A nanobody against the connector protein YcgZ

The nanobody covers a largely helical surface of YcgZ, a two-component-system connector protein from Erwiniaceae. Leucine, isoleucine, methionine and cysteine side chains form a nonpolar patch there, bordered by basic residues at one end and acidic residues at the other.

Target sequence: MRNNTAGNPEAVNSSVTRLIMTSTPTQQETLGEIVVEILSAGKTLNRKSLCMSLLARADRASSAEVEQHYQKLIGLLLR

Starting nanobody: QVQLVESGGGLVQAGGSLRLACIASGRAFSFYIMAWFRQAPGKEREFVAAISRIEGGTYYGESVKGRFTISRDNAKNTVYLQMNRLKPEDTAVYFCAAGLFGEGDKIEEEEVDFWGQGTQVTVSS

Predicted complex (target, then binder):
């Protein structure tokens, strides 16, 4: 995550931190989190386990935007 | 987790009709293949009908084809089983089932992810 530039590392980190905290994760970020979660739990990684994790997250979503993010990923996995 | 609650079961005379409903909890109903299974006393659970997430994708067990119709209403998180021309052989506990994946648009018992508690249908002669 940290890409250290000589002149202004704190400004770069602050901009990235604000963007991450104010926006929905990318599809890649969410899938990466879920893959690690599944493998760390010793579960089989497949389309079903990915979809089941996304469904649980969608049910717990704090906003419509976050819910739609998870639902879009489920739709991709079910194609 | 998804909860499935069946209703509409009861006692009916042969030749009669019943309409079963199954209401699903949760926000992702439209992603599920929905199905009905049934189990008569002392028998293994058997497939009755399934409906895909795609309109028009229905599949029926041979013993009910032409008599039963499965449908879904995604706005109400509900799947229905219209049962016509009921026979004593249709007497069973009917279970709502949901799954994400199946072979084609059909779902096998071992592919079911969530089961309802069941509703009793009794067809008297």
């Amino acid at each position: 995550m940290r890409n250290n530039t000589a002149g202004n590392p704190e400004a770069v980190n602050s901009s990235v931190t604000r963007l991450i905290m104010t926006s929905t994760p990318t599809q890649q970020e969410t899938l990466g989190e879920i893959v690690v979660e599944i493998l760390s739990a010793g579960k089989t990684l497949n389309r079903k386990s990915l979809c089941m994790s996304l469904l649980a997250r969608a049910d717990r979503a704090s906003s419509a935007e976050v819910e739609q993010h998870y639902q879009k990923l489920i739709g991709l996995l079910l194609r | 987790q998804v909860q499935l609650v069946e209703s509409g079961g009861g006692l009916v005379q042969a030749g009669g009709s019943l309409r079963l409903a199954c209401i699903a909890s949760g926000r992702a109903f439209s992603f599920y293949i929905m199905a009905w299974f049934r189990q008569a006393p002392g028998k293994e659970r058997e497939f009755v009908a399934a409906i895909s997430r795609i309109e028009g994708g229905t599949y029926y067990g041979e013993s009910v084809k032409g008599r039963f119709t499965i449908s879904r209403d995604n706005a109400k998180n509900t799947v229905y089983l219209q049962m016509n021309r009921l026979k004593p052989e249709d007497t069973a506990v009917y279970f709502c089932a949901a799954g994400l994946f199946g072979e084609g648009d059909k779902i096998e018992e071992e592919e079911v992810d969530f089961w309802g508690q069941g509703t009793q249908v009794t067809v008297s002669s």

Residues are numbered sequentially along each chain, without an antibody numbering scheme. All structures and binding outcomes here come from computation, and none has been measured. Each design mutates the reference, meaning the best nanobody so far, and is compared with it.

At the start, CDR1 of the nanobody reaches from the target's Leu55 and Leu78 to the acidic border at Asp59 and Glu67. CDR2 touches the target's Leu78, while CDR3 covers Cys51 and Met52 and extends to the basic Arg47 and Lys48.

Design 1. The first design has threonine in place of Ala28 in CDR1 and isoleucine in place of Gly99 in CDR3. Ala28 only grazes the target's Leu55, and Gly99 makes no lasting contact. It would seem that the pair leaves predicted affinity much higher. Thr28 and the nanobody's Phe31 now both pack against Leu55, although its Arg27 loses a backbone hydrogen bond to the target's Gln71. Fuller burial of the leucine may explain the gain, but Ile99, while making no steady contact, could also stiffen CDR3. Both mutations enter the reference.

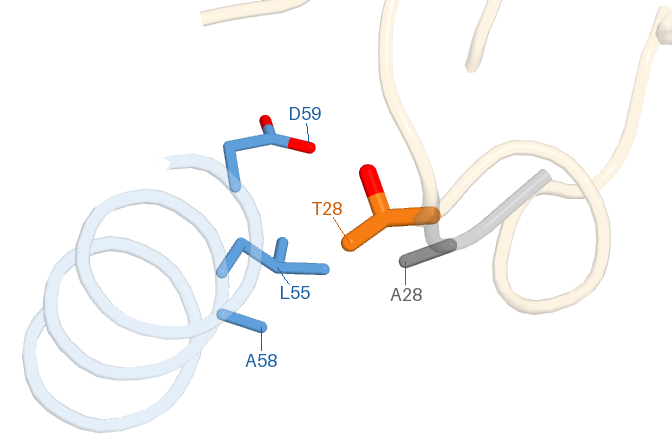
Threonine in place of Ala28 near the target's Leu55, Ala58 and Asp59, with the old side chain gray, the new one orange and target residues blue. The close-ups each come from a single predicted structure, whose polar contacts are dashed; only those that persist from model to model count as bonds in the text.

Design 2. Lysine in place of Tyr32 in CDR1 accompanies tryptophan in place of Phe114 in CDR3. In the reference, Tyr32 just brushes the target's Leu55, and Phe114 rests on its Met52. The predicted interface is likely far worse than that of the reference. No reliable bound arrangement emerges, so contacts cannot be read. A charge beside the nonpolar patch or an oversized ring could each be responsible, and neither is kept.

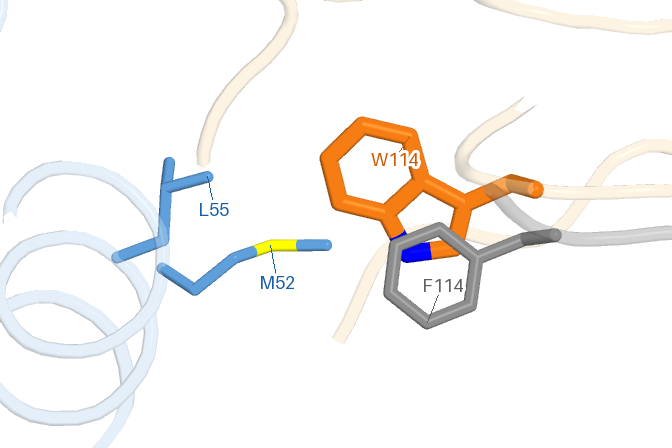
Tryptophan in place of Phe114, with the target's Met52 and Leu55.

Design 3. Aspartate in place of Lys106 reverses the charge of a CDR3 residue that has no stable contact with the target. The change is predicted to be about neutral for binding. Asp106 finds no partner either, which probably explains why the sign of the charge matters so little. The reference keeps lysine.

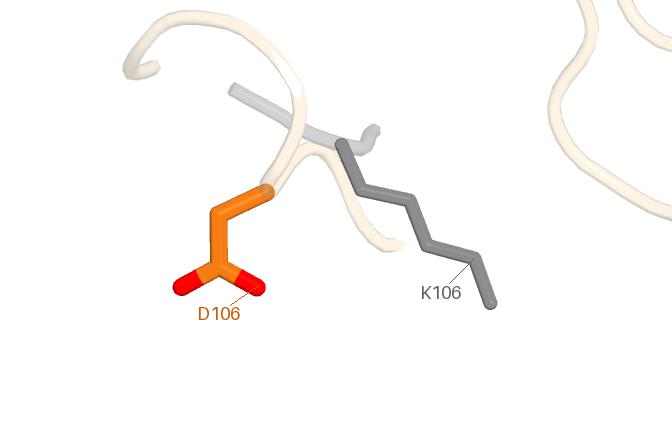
Aspartate in place of Lys106, with no target residue near enough to draw.

Design 4. Asparagine in place of Tyr32 is the only mutation, altering the light contact with the target's Leu55. It would seem to leave predicted affinity much lower, and the complex cannot be modelled with confidence. Such a loss exceeds what the light contact suggests, so the ring may also support the neighbouring binding loops. Tyr32 stays.

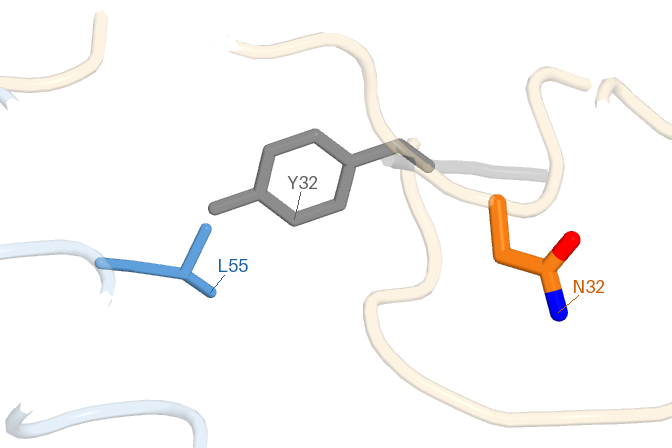
Asparagine in place of Tyr32 near the target's Leu55, with the variant laid onto the earlier design's pose.

Design 5. Isoleucine in place of Tyr32 puts a branched, nonpolar side chain where the ring skims the target's Leu55. The modelled interface is likely far poorer than that of the reference, again with no dependable placement of the nanobody. Since both polar asparagine and nonpolar isoleucine fail, the position appears to need the size or flat shape of an aromatic ring. The reference is unchanged.

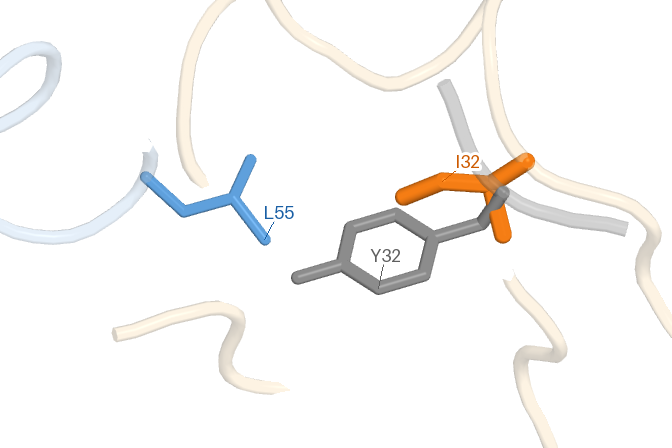
Isoleucine in place of Tyr32, beside the target's Leu55.

Design 6. Each loop receives a mutation: lysine in place of Ser30 in CDR1, serine in place of Gly57 in CDR2, and leucine in place of Glu109 in CDR3. None of the original residues steadily touches the target. The combined change is predicted to help binding. Lys30 donates a hydrogen bond to the target's Gln71, while Ser57 and Leu109 stay out of contact. The longer reach of lysine offers a plausible explanation, although its effect is not isolated. All three are carried forward.

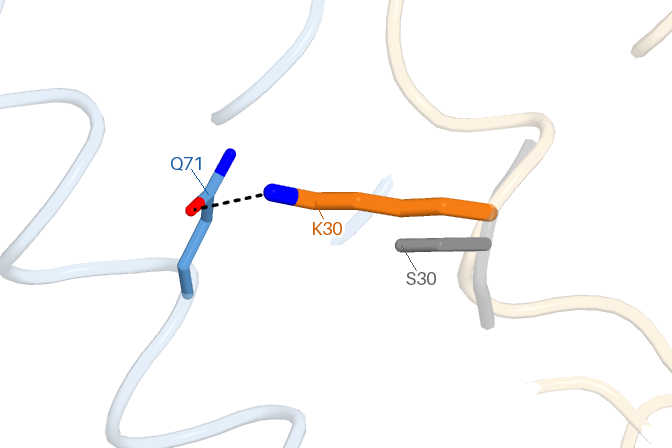
Lysine in place of Ser30, with the target's Gln71.

Design 7. Glutamine in place of Glu111 removes a negative charge from a part of CDR3 with no persistent target contact. It would seem that this leaves predicted affinity about where it was. Glutamine is similar in size and also engages nothing on the target, so presumably little is disturbed. Glu111 is retained.

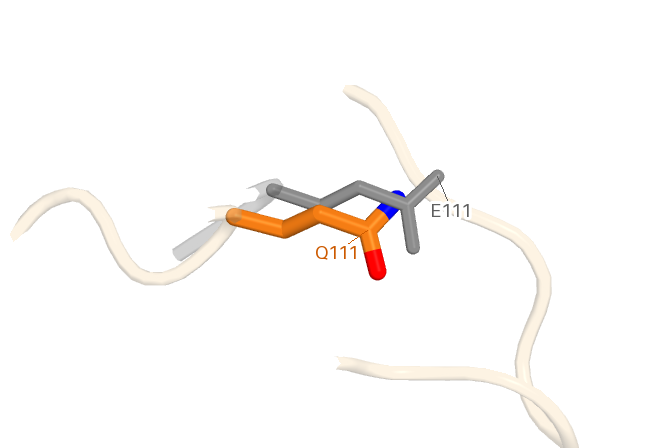
Glutamine in place of Glu111, with no target residue within drawing range.

Design 8. Valine in place of Leu100 shortens a CDR3 side chain that sits against the target's Cys51, Met52, Leu55 and Leu78. The predicted interface is likely on a par with that of the reference. Val100 no longer reaches Leu78, and the nanobody's Arg27 and Asp113 lose their packing on Asp59 and Met52, respectively. However, its Thr28 gains packing and a hydrogen bond with the target's Asp59, and Tyr32 settles against Leu55. These adjustments may offset the losses. Leucine remains in the reference.

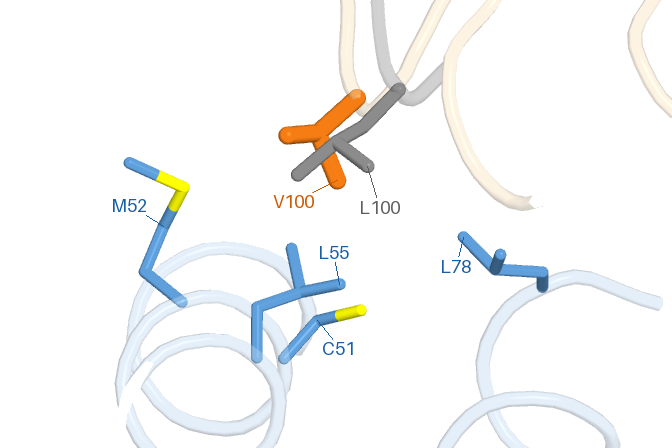
Valine in place of Leu100, among the target's Cys51, Met52, Leu55 and Leu78.

Design 9. This design has phenylalanine in place of both Arg27 and Arg53, and glutamate in place of Leu100. Arg27 forms a salt bridge with the target's Glu67 and hydrogen bonds with Asp59 and Ala61. Arg53, in CDR2, leans on the target's Leu78, and Leu100 covers the nonpolar patch. The change is predicted to hurt binding severely, and no convincing complex forms in the model. Losing a salt bridge and burying a carboxylate are both plausible causes, but the three mutations cannot be judged separately. All are discarded.

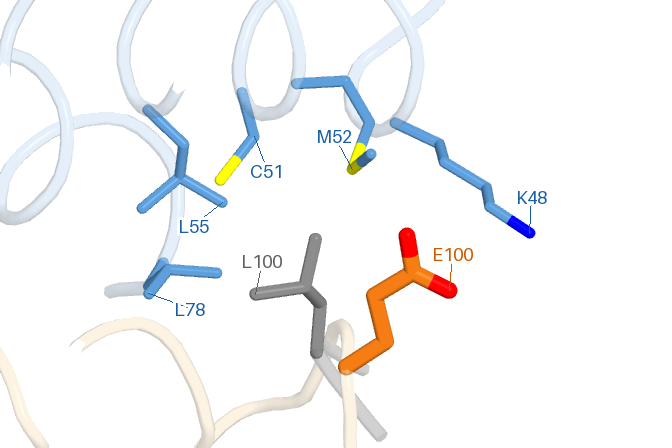
Glutamate in place of Leu100, with the target's Lys48, Cys51, Met52, Leu55 and Leu78.

Design 10. Tryptophan in place of Tyr32 enlarges the ring that lightly touches the target's Leu55. It would seem that the mutation leaves predicted affinity higher. Trp32 packs against both Leu55 and Met52 of the target. The indole probably preserves the aromatic support that asparagine and isoleucine lack, while covering more nonpolar surface than tyrosine. This design becomes the reference.

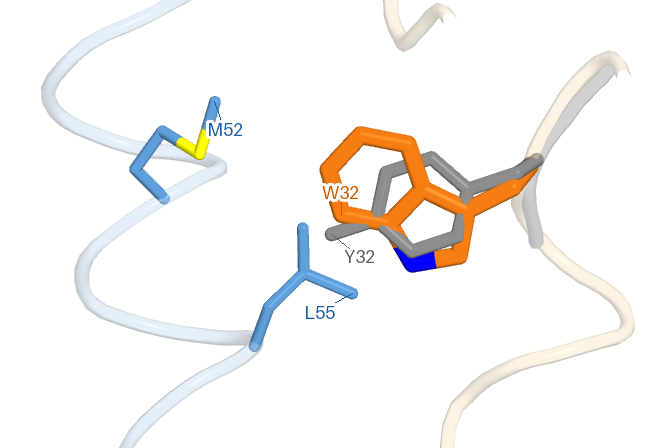
Tryptophan in place of Tyr32, with the target's Met52 and Leu55.

Design 11. Aspartate in place of Ile54 introduces a charge at a CDR2 position with no regular target contact. The computed interface is likely about equal to that of the reference. Asp54 also stays clear of the target and can presumably remain in water. The mutation is not adopted.

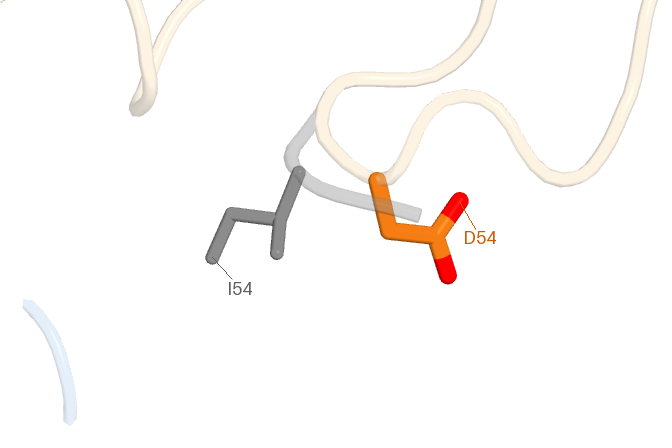
Aspartate in place of Ile54, with no target residue close enough to show.

Design 12. Glycine in place of the nanobody's Glu55 removes a CDR2 side chain that makes no sustained contact. The change is expected to be roughly neutral for binding. Glycine makes no contact either, and any added loop flexibility appears harmless. The reference keeps glutamate.

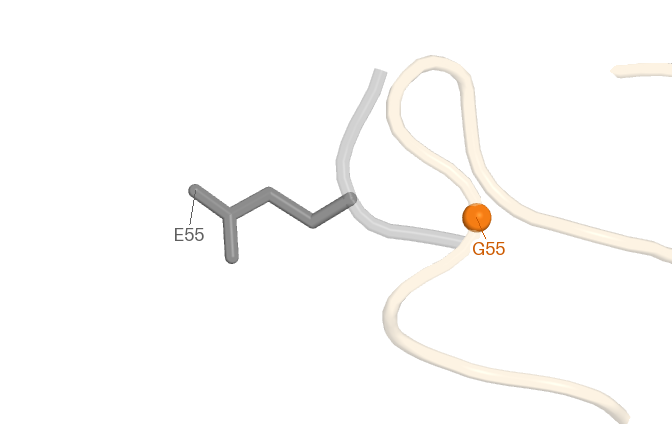
Glycine in place of the nanobody's Glu55, with the old binder laid onto the new pose and no target residue near enough to draw.

Design 13. Valine in place of Leu100 returns, now in a nanobody carrying Trp32. Leu100 still contacts the target's Cys51, Met52, Leu55 and Leu78. It would seem that valine here leaves predicted affinity much lower. It holds only Cys51 and Met52, and the compensating contacts of design 8 do not appear. Perhaps the bulkier Trp32 prevents that adjustment. A mutation tolerated in one setting can thus be costly in another, and Leu100 stays.

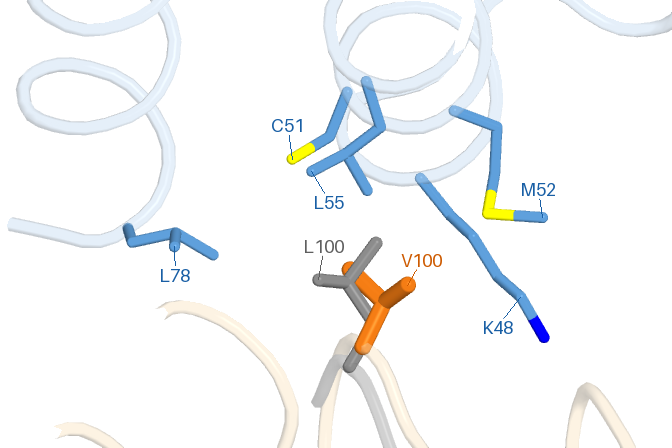
Valine in place of Leu100, with the target's Lys48, Cys51, Met52, Leu55 and Leu78.

Design 14. Tyrosine in place of Trp32 joins valine in place of Leu100 and serine in place of Glu110. Trp32 lies against the target's Met52 and Leu55, Leu100 spans the nonpolar patch, and Glu110 in CDR3 has no steady partner. The predicted interface is likely worse than that of the reference. Tyr32 reaches only Leu55, Val100 misses Leu78, and Ser110 adds no contact. The nanobody's Thr28 again bonds to the target's Asp59 and its Arg27 packs against Glu67, but its Asp113 leaves Met52. The milder loss than in design 13 fits the idea that tyrosine accommodates valine better, although the serine complicates the comparison. None is kept.

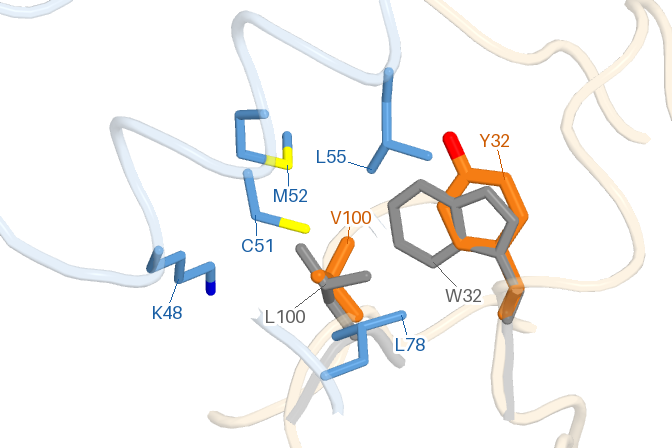
Valine in place of Leu100 and tyrosine in place of Trp32, with the target's Lys48, Cys51, Met52, Leu55 and Leu78.

Design 15. Serine in place of Phe31 removes a CDR1 ring that nestles among the target's Leu55, Gln71, Ile74 and Leu78. The change is predicted to hurt binding greatly. Ser31 makes only glancing contact with those residues, probably leaving a largely nonpolar hollow unfilled. Phe31 is retained.

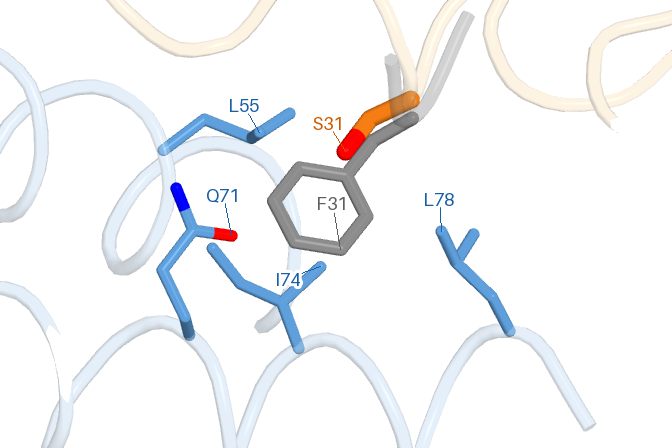
Serine in place of Phe31, with the target's Leu55, Gln71, Ile74 and Leu78.

Design 16. Glutamine in place of Arg27 comes with tryptophan in place of Phe31 and alanine in place of Leu100. Arg27 pairs with the target's Glu67, while Phe31 and Leu100 share its Leu55 and Leu78. It would seem that these mutations leave predicted affinity much lower. Gln27 makes backbone hydrogen bonds to the target's Asp59 and Gln71 but cannot form the salt bridge, and Ala100 touches only Met52. Trp31 keeps the nonpolar contacts, reaches the target's Gly75 and hydrogen-bonds to Gln71, while Thr28 bonds to Asp59. The lost charge pair and packing probably outweigh these additions, though no single mutation can be blamed. The reference stands.

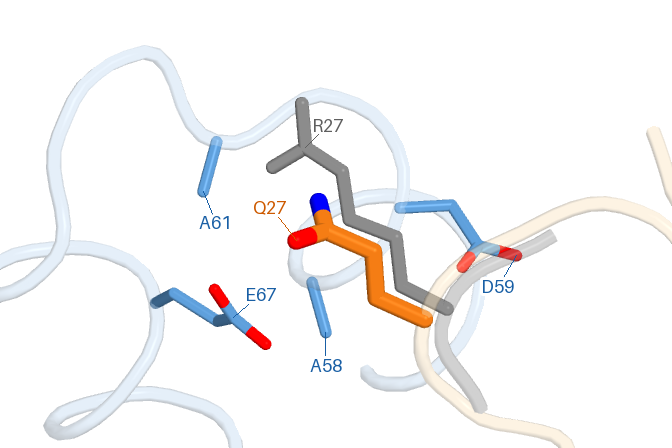
Glutamine in place of Arg27, with the target's Ala58, Asp59, Ala61 and Glu67.

The best nanobody overall is design 10, which carries Thr28, Lys30, Trp32, Ser57, Ile99 and Leu109. Its interface is modelled with confidence, and it is predicted to bind far better than the starting nanobody.

Final sequence: QVQLVESGGGLVQAGGSLRLACIASGRTFKFWIMAWFRQAPGKEREFVAAISRIEGSTYYGESVKGRFTISRDNAKNTVYLQMNRLKPEDTAVYFCAAILFGEGDKIELEEVDFWGQGTQVTVSS

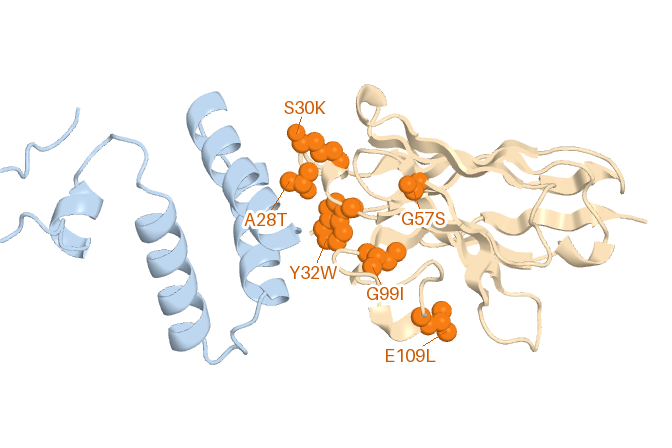
The whole final complex, with the target pale blue, the nanobody pale orange and the side chains that differ from the start as orange spheres.

For this target, the predictions favor close coverage of Met52, Leu55 and Leu78 by large nonpolar side chains. On the nanobody, that means phenylalanine at 31, an aromatic ring at 32, preferably tryptophan, and leucine at 100, especially alongside Trp32. The nanobody's Phe101 and Arg53 add packing on Leu78, though neither is tested alone.

Around the patch, the favored design pairs its Arg27 with the target's Glu67, Asp113 with Lys48, and Lys30 with Gln71, and sets Thr28 against Leu55. The separate worth of these contacts remains uncertain. The substitutions at nanobody positions 54, 55, 106 and 111 make little predicted difference. The predictions argue against shrinking residue 31, removing the ring at 32 or shortening Leu100 when Trp32 is present, and, less conclusively, against placing a charge on the nonpolar patch or giving up Arg27.